# Editing a minibinder against MepB

The target was the MepB protein from Bacteroidota.

Target sequence: MMNSFHSDLKVAKELVYDKCDFDFTNPILNSESVEYGACKFILNGKTVQHRISKITPTKTGQFVTIWKRNKNGITEPFDISDDLDFIIITARSGDNFGQFIFPKSVLADKGIITRNGKEGKRGIRVYPPWDNATNKQAIKTQSWQIKYFLTIKNDDSFDFDLAKRLIT

Starting minibinder sequence: MKTKTKELTGKYPSKEAAIAAGIEFAKSLGVKVPSDDDPNEDDDPNGLIFIFDDDDDVIVVVLEFEIEE

Here is the predicted structure of the unmutated complex.
């Protein structure tokens, strides 16, 4: 199958979305950002921008790009007015695997997307619950981010109720 | 168009020196660095993330550093 989406997104679809009977439709791949797994899709009627985060050389957490291109082809942050309900970020470190499911309102409150002329960010660091954040800034960031994190395992311990609450 | 991520580490006498090093590295790749942008997007005190448009491509520079005392 040519142009299939990232294998980690496929794992999340199989282990979470399909098992929760979420309606996954209209995936659109972005070939420019293959290393960050860029994909837009509809999940239960909600518009999702999806990315894969990356481990960086020495710092805890993972880095991920989260931009769009304006009419001139220049990268810019997403905006509160965009047709976007969630940014979902798939993270992996060895056997640790899961997804951040960030609602648009949370992203705006945290200054990650542009609102009222205050410019958002084109990239952020995310801290899955398995990362041992030790500096004050990272600990503070991790503390709010993990509220939106779904640990994904192929076993009976998976929290389907949390998955349903996050994607509402 | 493509996104390329370049990762660097180093020790510098200051954060300003680390920023200068990251910018010089981007310039060495042929990137046109905007003079009026604040390119750093990482909130970590010892991390820098620069995102540069390079024609239709994007160059991401991740520089993680220590301050030399």
């Amino acid at each position: 199958m040519m142009n299939s989406f990232h294998s980690d997104l496929k794992v999340a679809k199989e282990l979470v979305y399909d098992k929760c009977d979420f309606d996954f439709t209209n995936p659109i791949l972005n070939s420019e950002s293959v290393e960050y797994g860029a994909c837009k899709f509809i999940l239960n009627g909600k518009t999702v921008q999806h990315r894969i985060s990356k481990i960086t050389p020495t710092k805890t957490g993972q880095f991920v790009t989260i931009w769009k291109r304006n009419k001139n082809g220049i990268t810019e942050p997403f905006d509160i007015s965009d047709d976007l309900d969630f940014i979902i970020i798939t993270a992996r470190s060895g056997d640790n695997f899961g997804q951040f499911i960030f609602p648009k309102s949370v992203l705006a409150d945290k200054g990650i997307i542009t609102r009222n002329g205050k410019e958002g960010k084109r990239g952020i660091r995310v801290y899955p619950p398995w990362d041992n954040a030790t500096n004050k800034q990272a600990i503070k960031t991790q503390s709010w981010q993990i509220k939106y994190f779904l640990t994904i395992k192929n076993d009976d311990s998976f929290d389907f109720d949390l998955a349903k609450r996050l994607i509402t | 168009m493509k996104t390329k991520t370049k990762e660097l580490t180093g020790k510098y006498p200051s954060k300003e020196a680390a920023i200068a090093a990251g910018i010089e590295f981007a310039k060495s790749l042929g990137v046109k660095v905007p003079s009026d942008d604040d390119p750093n997007e990482d909130d970590d005190p010892n991390g820098l993330i620069f995102i540069f448009d390079d024609d239709d491509d994007v160059i991401v520079v991740v520089l993680e550093f220590e301050i030399e005392e």

All structures, and every verdict on whether an edit strengthened, weakened or maintained binding, were computed rather than measured.

## Round 1: I49L

Binder I49, on the second strand, rested against target F63 and was changed to leucine. Predicted affinity was about the same, so the starting design remained the running best. L49 kept the F63 contact and also reached target G123, suggesting that either aliphatic shape could cover this aromatic patch.

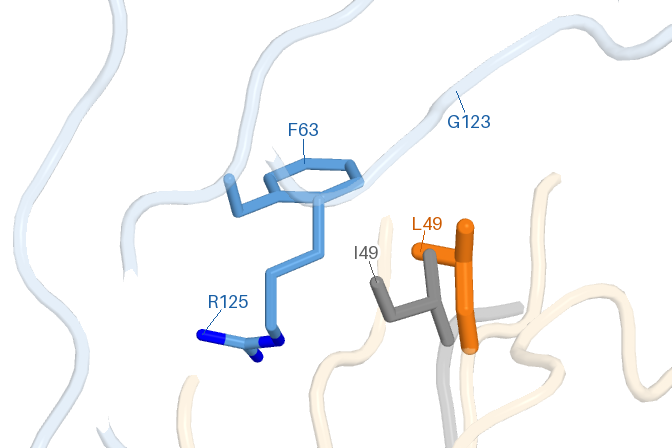
The I49L edit beside target F63, G123 and R125, with the old side chain gray, the new one orange and target residues blue. The close-ups each come from a single predicted structure, whose polar contacts are dashed; a bond that most other predictions lack is treated as absent in the text.

## Round 2: I51A

Further along that strand, alanine replaced I51, which lay against target W67 and R122 and made a backbone hydrogen bond to R122. The variant ranked lower and was dropped. A51 only grazed those residues, so a methyl group was probably too small to fill the space between them.

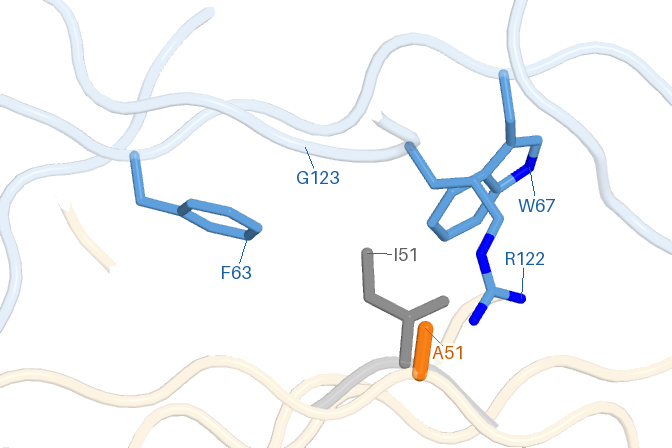
I51A with target F63, W67, R122 and G123.

## Round 3: E64M

Binder E64, on the third strand, became methionine. The glutamate had hydrogen-bonded to target T56, T58 and the backbone of T58 and K59, and formed a salt bridge with target R125. Predicted affinity was lower, and E64 stayed. M64 retained only packing against target K59, likely because its thioether could not replace a carboxylate among these hydrogen-bond donors.

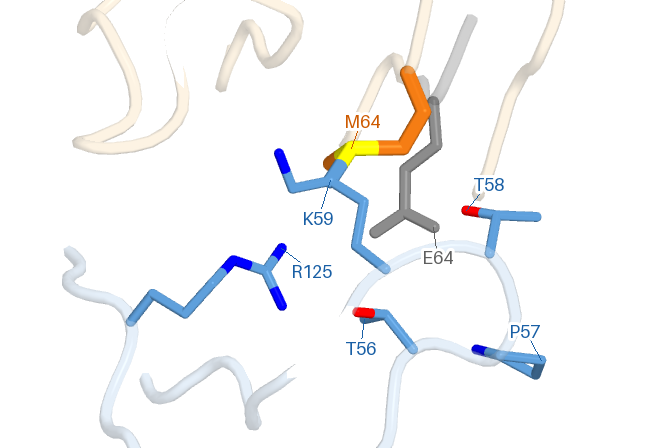
E64M with target T56, T58, K59 and R125.

## Round 4: N40Q + V58T

Binder loop residue N40, which had no stable contact, became glutamine, while third-strand V58, lying against target W67, became threonine. The pair was superior by the score and became the running best.

Q40 reached target K121 and hydrogen-bonded to the backbone of target G123. Binder T58 kept the W67 contact and added a hydrogen bond to target R69, as did binder T3, although some hydrogen bonds elsewhere were lost. The new polar contacts may have helped, but neither edit could be credited alone.

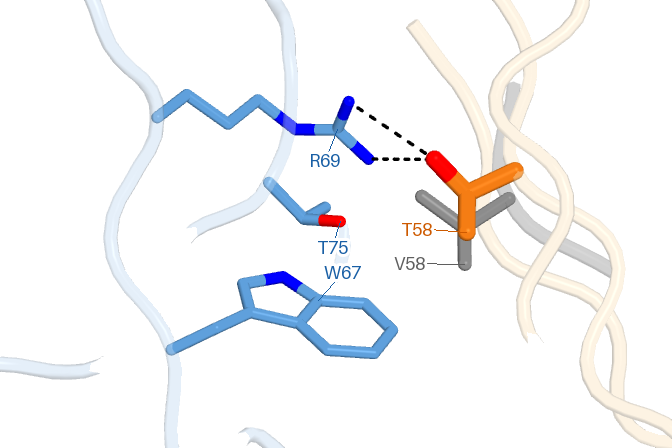
V58T with target W67, R69 and T75.

## Round 5: Q40A

Binder Q40, in contact with target K121 and G123, was trimmed to alanine. The ranking hardly moved, and the running best kept Q40. A40 had no lasting contact, which suggested that the glutamine's interactions were dispensable.

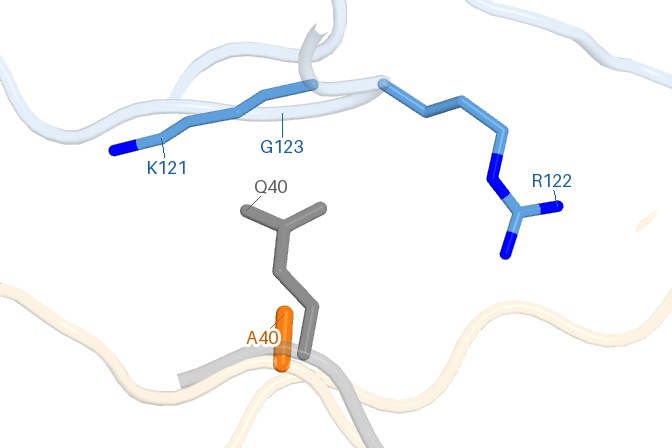
Q40A with target K121, R122 and G123.

## Round 6: D43Y + T58E + V60Q

Before these edits, binder loop residue D43 touched target Y127 and T141, binder T58 met target W67 and R69, and third-strand V60 covered target F63 and W67. The variant was a far poorer predicted binder and was discarded.

The binder adopted a different pose, with Y43 just brushing target E35, E58 lacking a stable partner and Q60 hydrogen-bonding to the target backbone at R122 and G123. Placing strongly polar groups against the aromatic patch may have disrupted the original fit, though the edits were not separated.

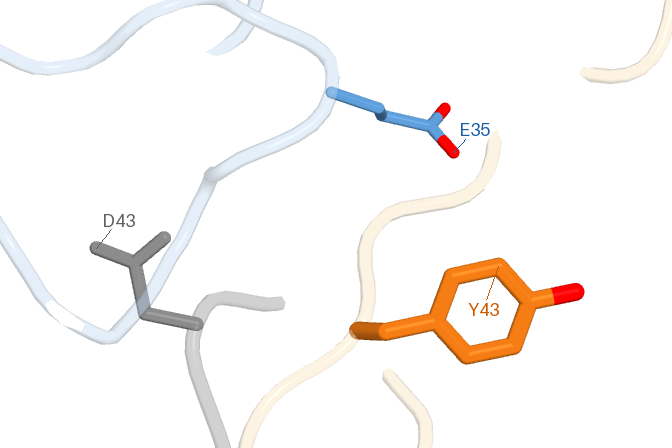
D43Y near target E35, with the old binder laid onto the new pose.

## Round 7: E64R

Arginine replaced binder E64, which had linked the target's T56–K59 loop with target R125. The design ranked far lower and was set aside. R64 leaned on target T58 and K59 without the glutamate's hydrogen bonds or salt bridge, and binder E7 and T9 left target P57. A positive charge probably suited this site poorly, given the nearby lysine and arginine.

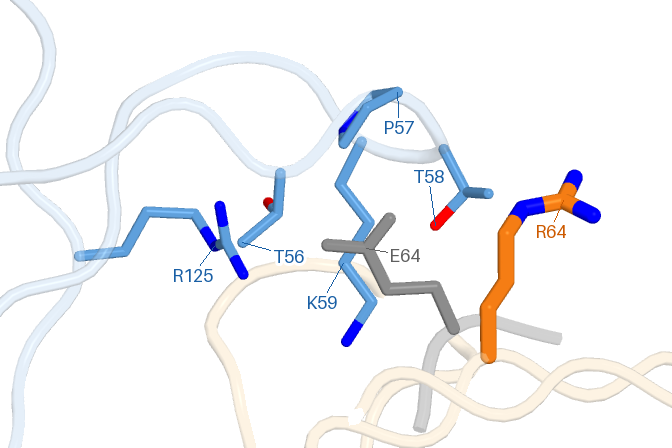
E64R with target T56, T58, K59 and R125.

## Round 8: E7Y

On the binder's first strand, E7 rested against target P57 and was changed to tyrosine. Predicted affinity was higher, and Y7 joined the running best. It contacted target T56 as well as P57. Aromatic rings often sit well against proline, so broader packing on this loop was a plausible reason.

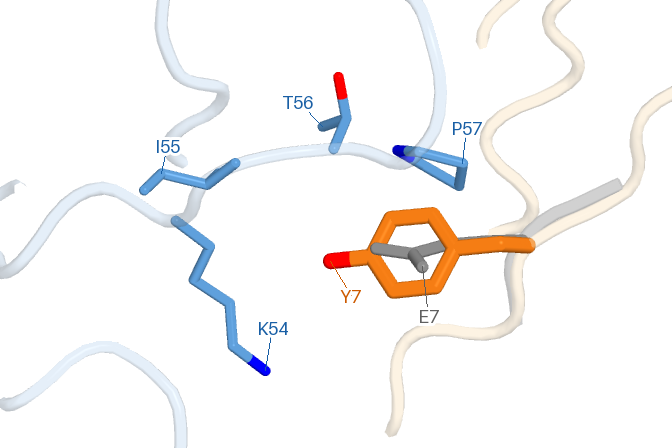
E7Y with target K54, I55, T56 and P57.

## Round 9: D42A + N46E + F65L

Binder loop residue D42 had formed a salt bridge with target R125, whereas loop residue N46 and third-strand F65 only skimmed target K59. Editing them together gave a design that was far inferior by the score and was not kept.

A42 touched target G123, E46 contacted target K59 and N135 and hydrogen-bonded to T60, and L65 made a backbone hydrogen bond to K59. Losing the D42 salt bridge may have mattered, although binder D44 took over the pairing with R125. Binder D43 also lost contacts with target Y127 and T141, leaving the cause unresolved.

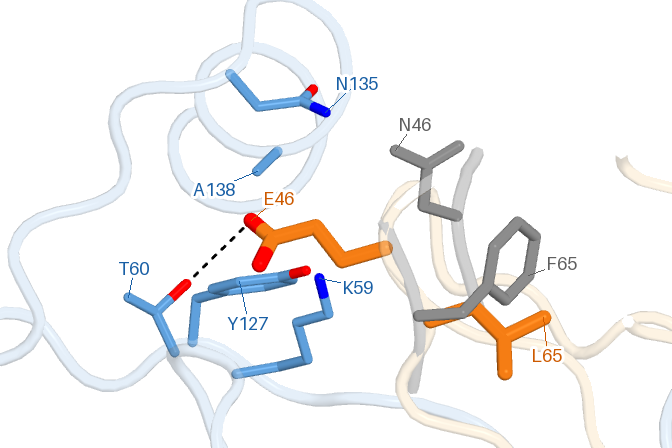
N46E + F65L near target K59, T60 and N135, with the old binder laid onto the new pose.

## Round 10: I49F

Binder I49, still against target F63, became phenylalanine. The variant ranked about level with the running best, which kept I49. Like leucine earlier, F49 touched target F63 and G123, so this position seemed tolerant of different hydrophobic shapes.

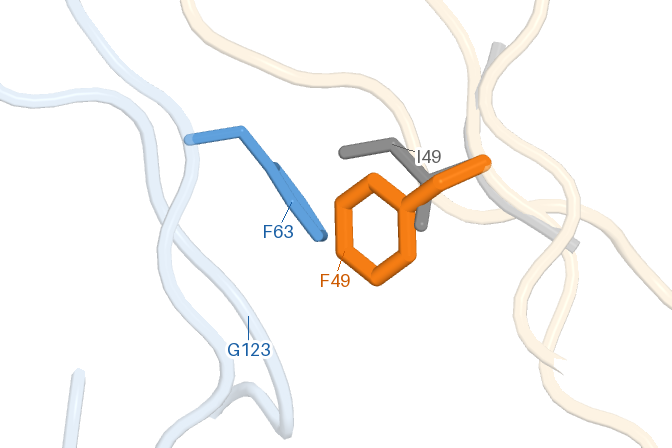
I49F with target F63 and G123.

## Round 11: V62A

Alanine replaced binder V62, a third-strand residue in contact with target F63. This made a poorer predicted binder, and valine was retained. A62 had no consistent contact, probably leaving part of the target's aromatic surface uncovered.

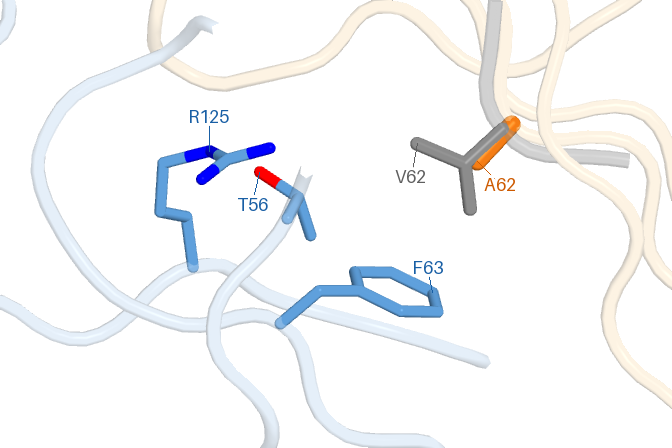
V62A with target T56, F63 and R125.

## Round 12: I49E + V62A + E64K

These edits altered binder I49 and V62, both against target F63, and E64, which engaged the target's T56–K59 loop and R125. Predicted affinity was far lower, and the running best stood. The binder could not be placed reliably, so no new contacts could be assigned. Reduced hydrophobic cover and charge reversal at position 64 were plausible causes, in line with rounds 11 and 7.

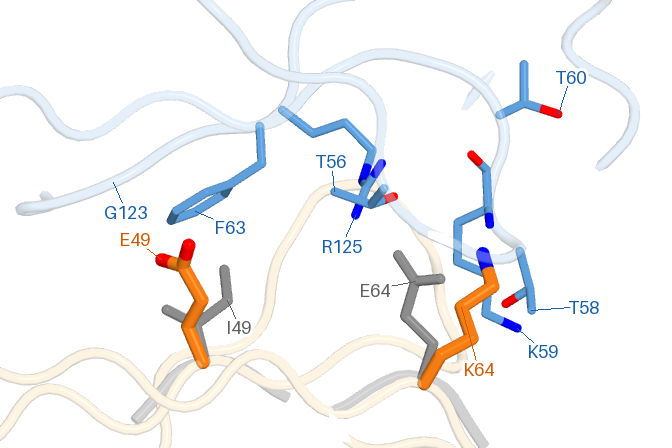
E64K + I49E near target K59, F63 and R125, with the variant laid onto the earlier design's pose.

## Round 13: N46D + V62I

Binder N46, at the fringe of target K59, became aspartate, and V62, against target F63, became isoleucine. The result was comparable by the score, and neither edit was carried forward. D46 remained marginal, while I62 touched target T56 as well as F63. There appeared to be room for the larger side chain, without an evident benefit in this pairing.

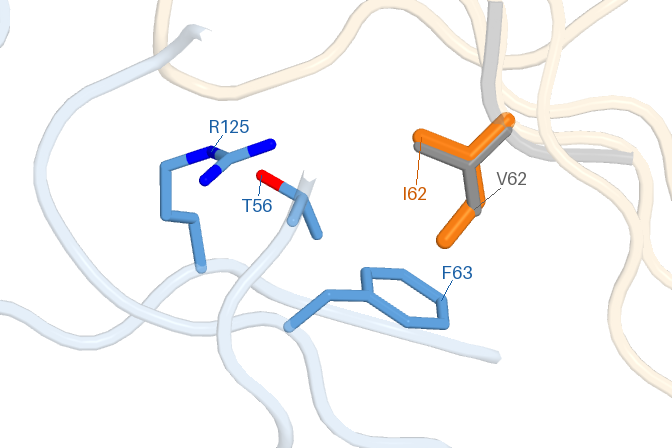
V62I with target T56, F63 and R125.

## Round 14: G47S

Binder G47, on the second strand, had no regular target contact and was changed to serine. The design ranked higher and became the running best. S47 made only glancing contact with target K59 and R125, which did not explain the gain. Binder D43 acquired hydrogen bonds to target Y127 and Q137, so replacing a flexible glycine may have steadied the preceding loop.

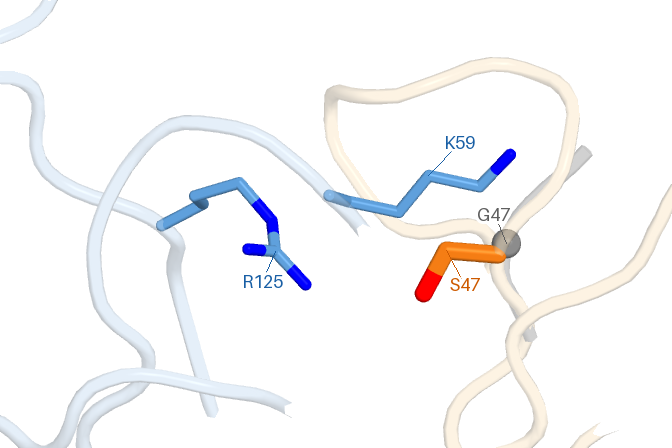
G47S with target K59 and R125.

## Round 15: V60I

Isoleucine replaced binder V60, which sat against target F63 and W67. Predicted affinity was essentially unchanged, and V60 stayed. I60 touched the same rings, while binder D44 lost its hydrogen bond to target N135. Valine apparently provided enough cover already.

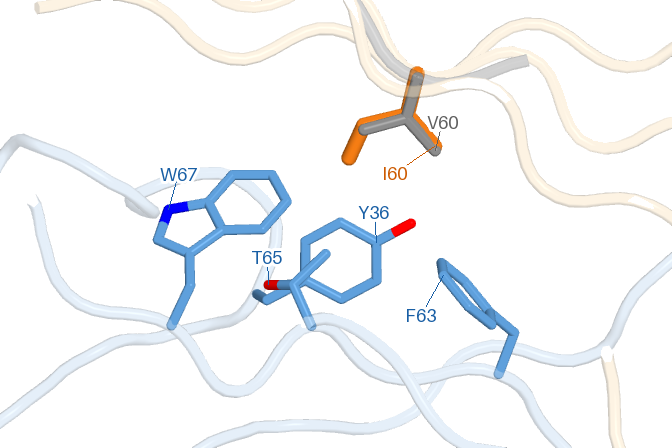
V60I with target Y36, F63, T65 and W67.

## Round 16: T58V

Binder T58, which touched target W67 and T75 and hydrogen-bonded to R69, was returned to valine. The variant ranked about equally, and threonine was kept. V58 contacted only W67, but binder D56 regained a backbone hydrogen bond to target R69, perhaps compensating. Taken with round 5, this left the gain in round 4 attributable to neither edit individually.

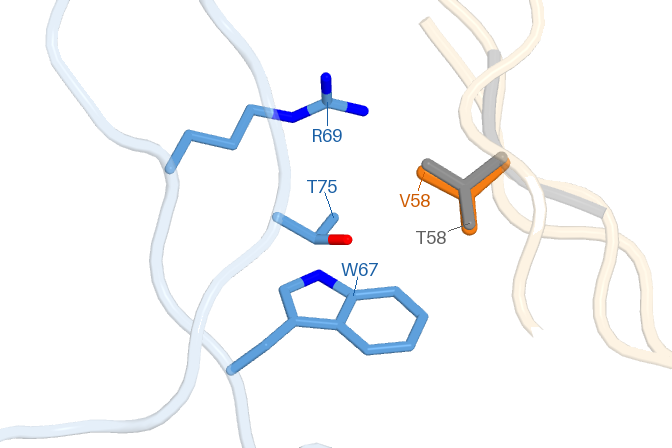
Binder T58V with target W67, R69 and T75.

## Round 17: D43L + E64D

Leucine replaced binder D43, then hydrogen-bonded to target Y127, Q137 and T141, and aspartate replaced E64 at the target's T56–K59 loop and R125. The combination ranked far lower and was dropped.

L43 lay against target F63 and I124 instead. D64 kept the R125 salt bridge and a hydrogen bond to target T58, but lost those to T56 and the loop backbone. The shorter acid probably lacked reach, though the loss of D43's polar contacts could also have been responsible.

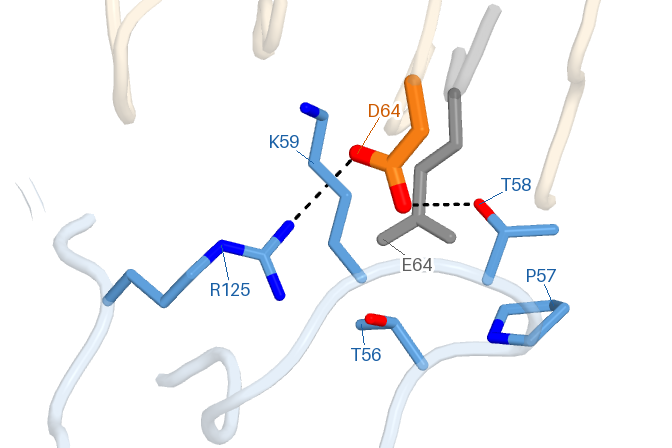
E64D with target T56, T58, K59 and R125.

## Round 18: P45V + I49V + I51K

Binder loop residue P45 had lightly brushed target N135, I49 had met target F63, and I51 had rested on target W67 and R122. The edited design was inferior by the score and was not adopted.

V45 contacted target K59 and R125, and V49 stayed on F63. K51 kept its predecessor's partners and hydrogen-bonded to target T75, but brought a positive charge close to R122. That repulsion may have contributed, alongside rearranged contacts in the binder's acidic loop.

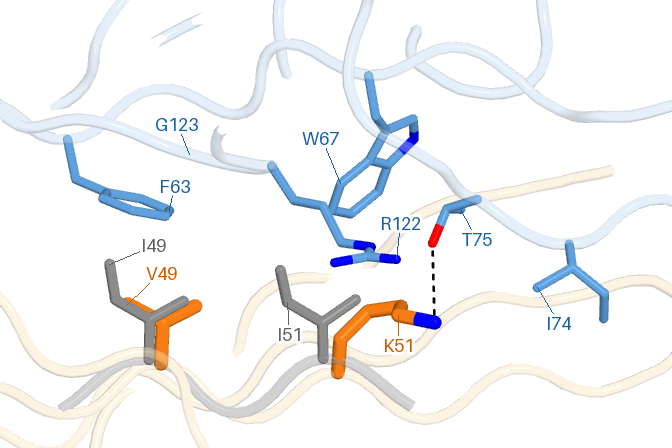
I51K + I49V with target F63, W67, T75 and R122.

## Round 19: I49F + I51Y + V62I

Larger side chains replaced binder I49 and V62, both against target F63, and I51, against target W67 and R122. The result was a better predicted binder and became the running best.

F49 stayed on F63, and I62 added target T56. Y51 spanned target F63, W67 and R122 and hydrogen-bonded to the backbone of G123. Because I49F and V62I had appeared in neutral variants, the tyrosine's mix of ring and hydroxyl was a plausible contributor, but it was never tested alone.

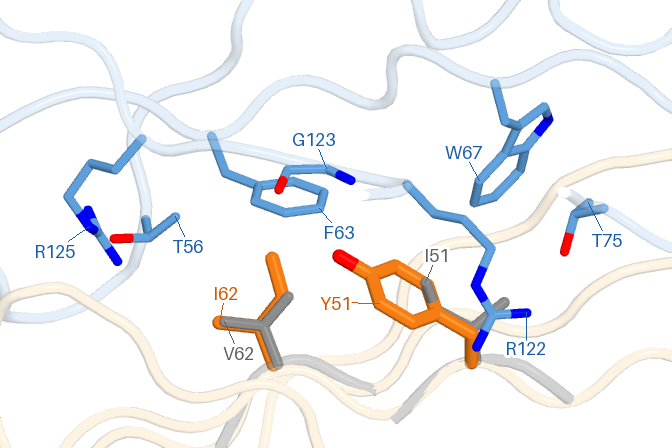
I51Y + V62I with target T56, F63, W67, R122 and G123.

## The final design

The round 19 design was the best overall, carrying E7Y + N40Q + G47S + I49F + I51Y + V58T + V62I. It ranked far higher than the starting design, and its interface was predicted with confidence.

Final sequence: MKTKTKYLTGKYPSKEAAIAAGIEFAKSLGVKVPSDDDPQEDDDPNSLFFYFDDDDDTIVVILEFEIEE

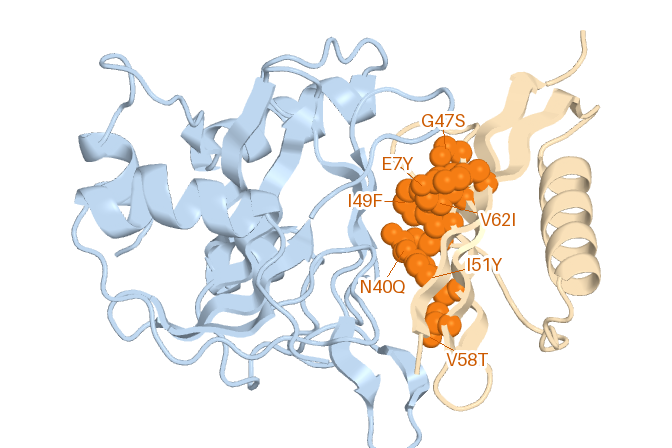
The whole final complex, with the target pale blue, the binder pale orange and side chains that differ from the start as orange spheres.

## What MepB wanted from a binder

The predictions favored hydrophobic cover over target F63 and W67, supplied by binder positions 49, 51, 60 and 62. Position 49 accepted isoleucine, leucine or phenylalanine, and positions 60 and 62 took valine or isoleucine. The best design had tyrosine at 51, while neighboring binder position 58 accepted threonine or valine.

Around that patch, they favored glutamate at binder position 64 for the target's T56–K59 loop and R125, tyrosine at 7 against target P57, and serine over glycine at 47. Binder D42 and D43 supplied polar contacts that seemed worth preserving, though they were only edited in combinations. Binder T3, T5 and D53 also hydrogen-bonded to the target but went untested.

The predictions disfavored alanine at binder position 51 or 62 and any tested replacement of E64, especially a positive one. Combinations that put charged or strongly polar side chains against the target's aromatic patch also ranked lower.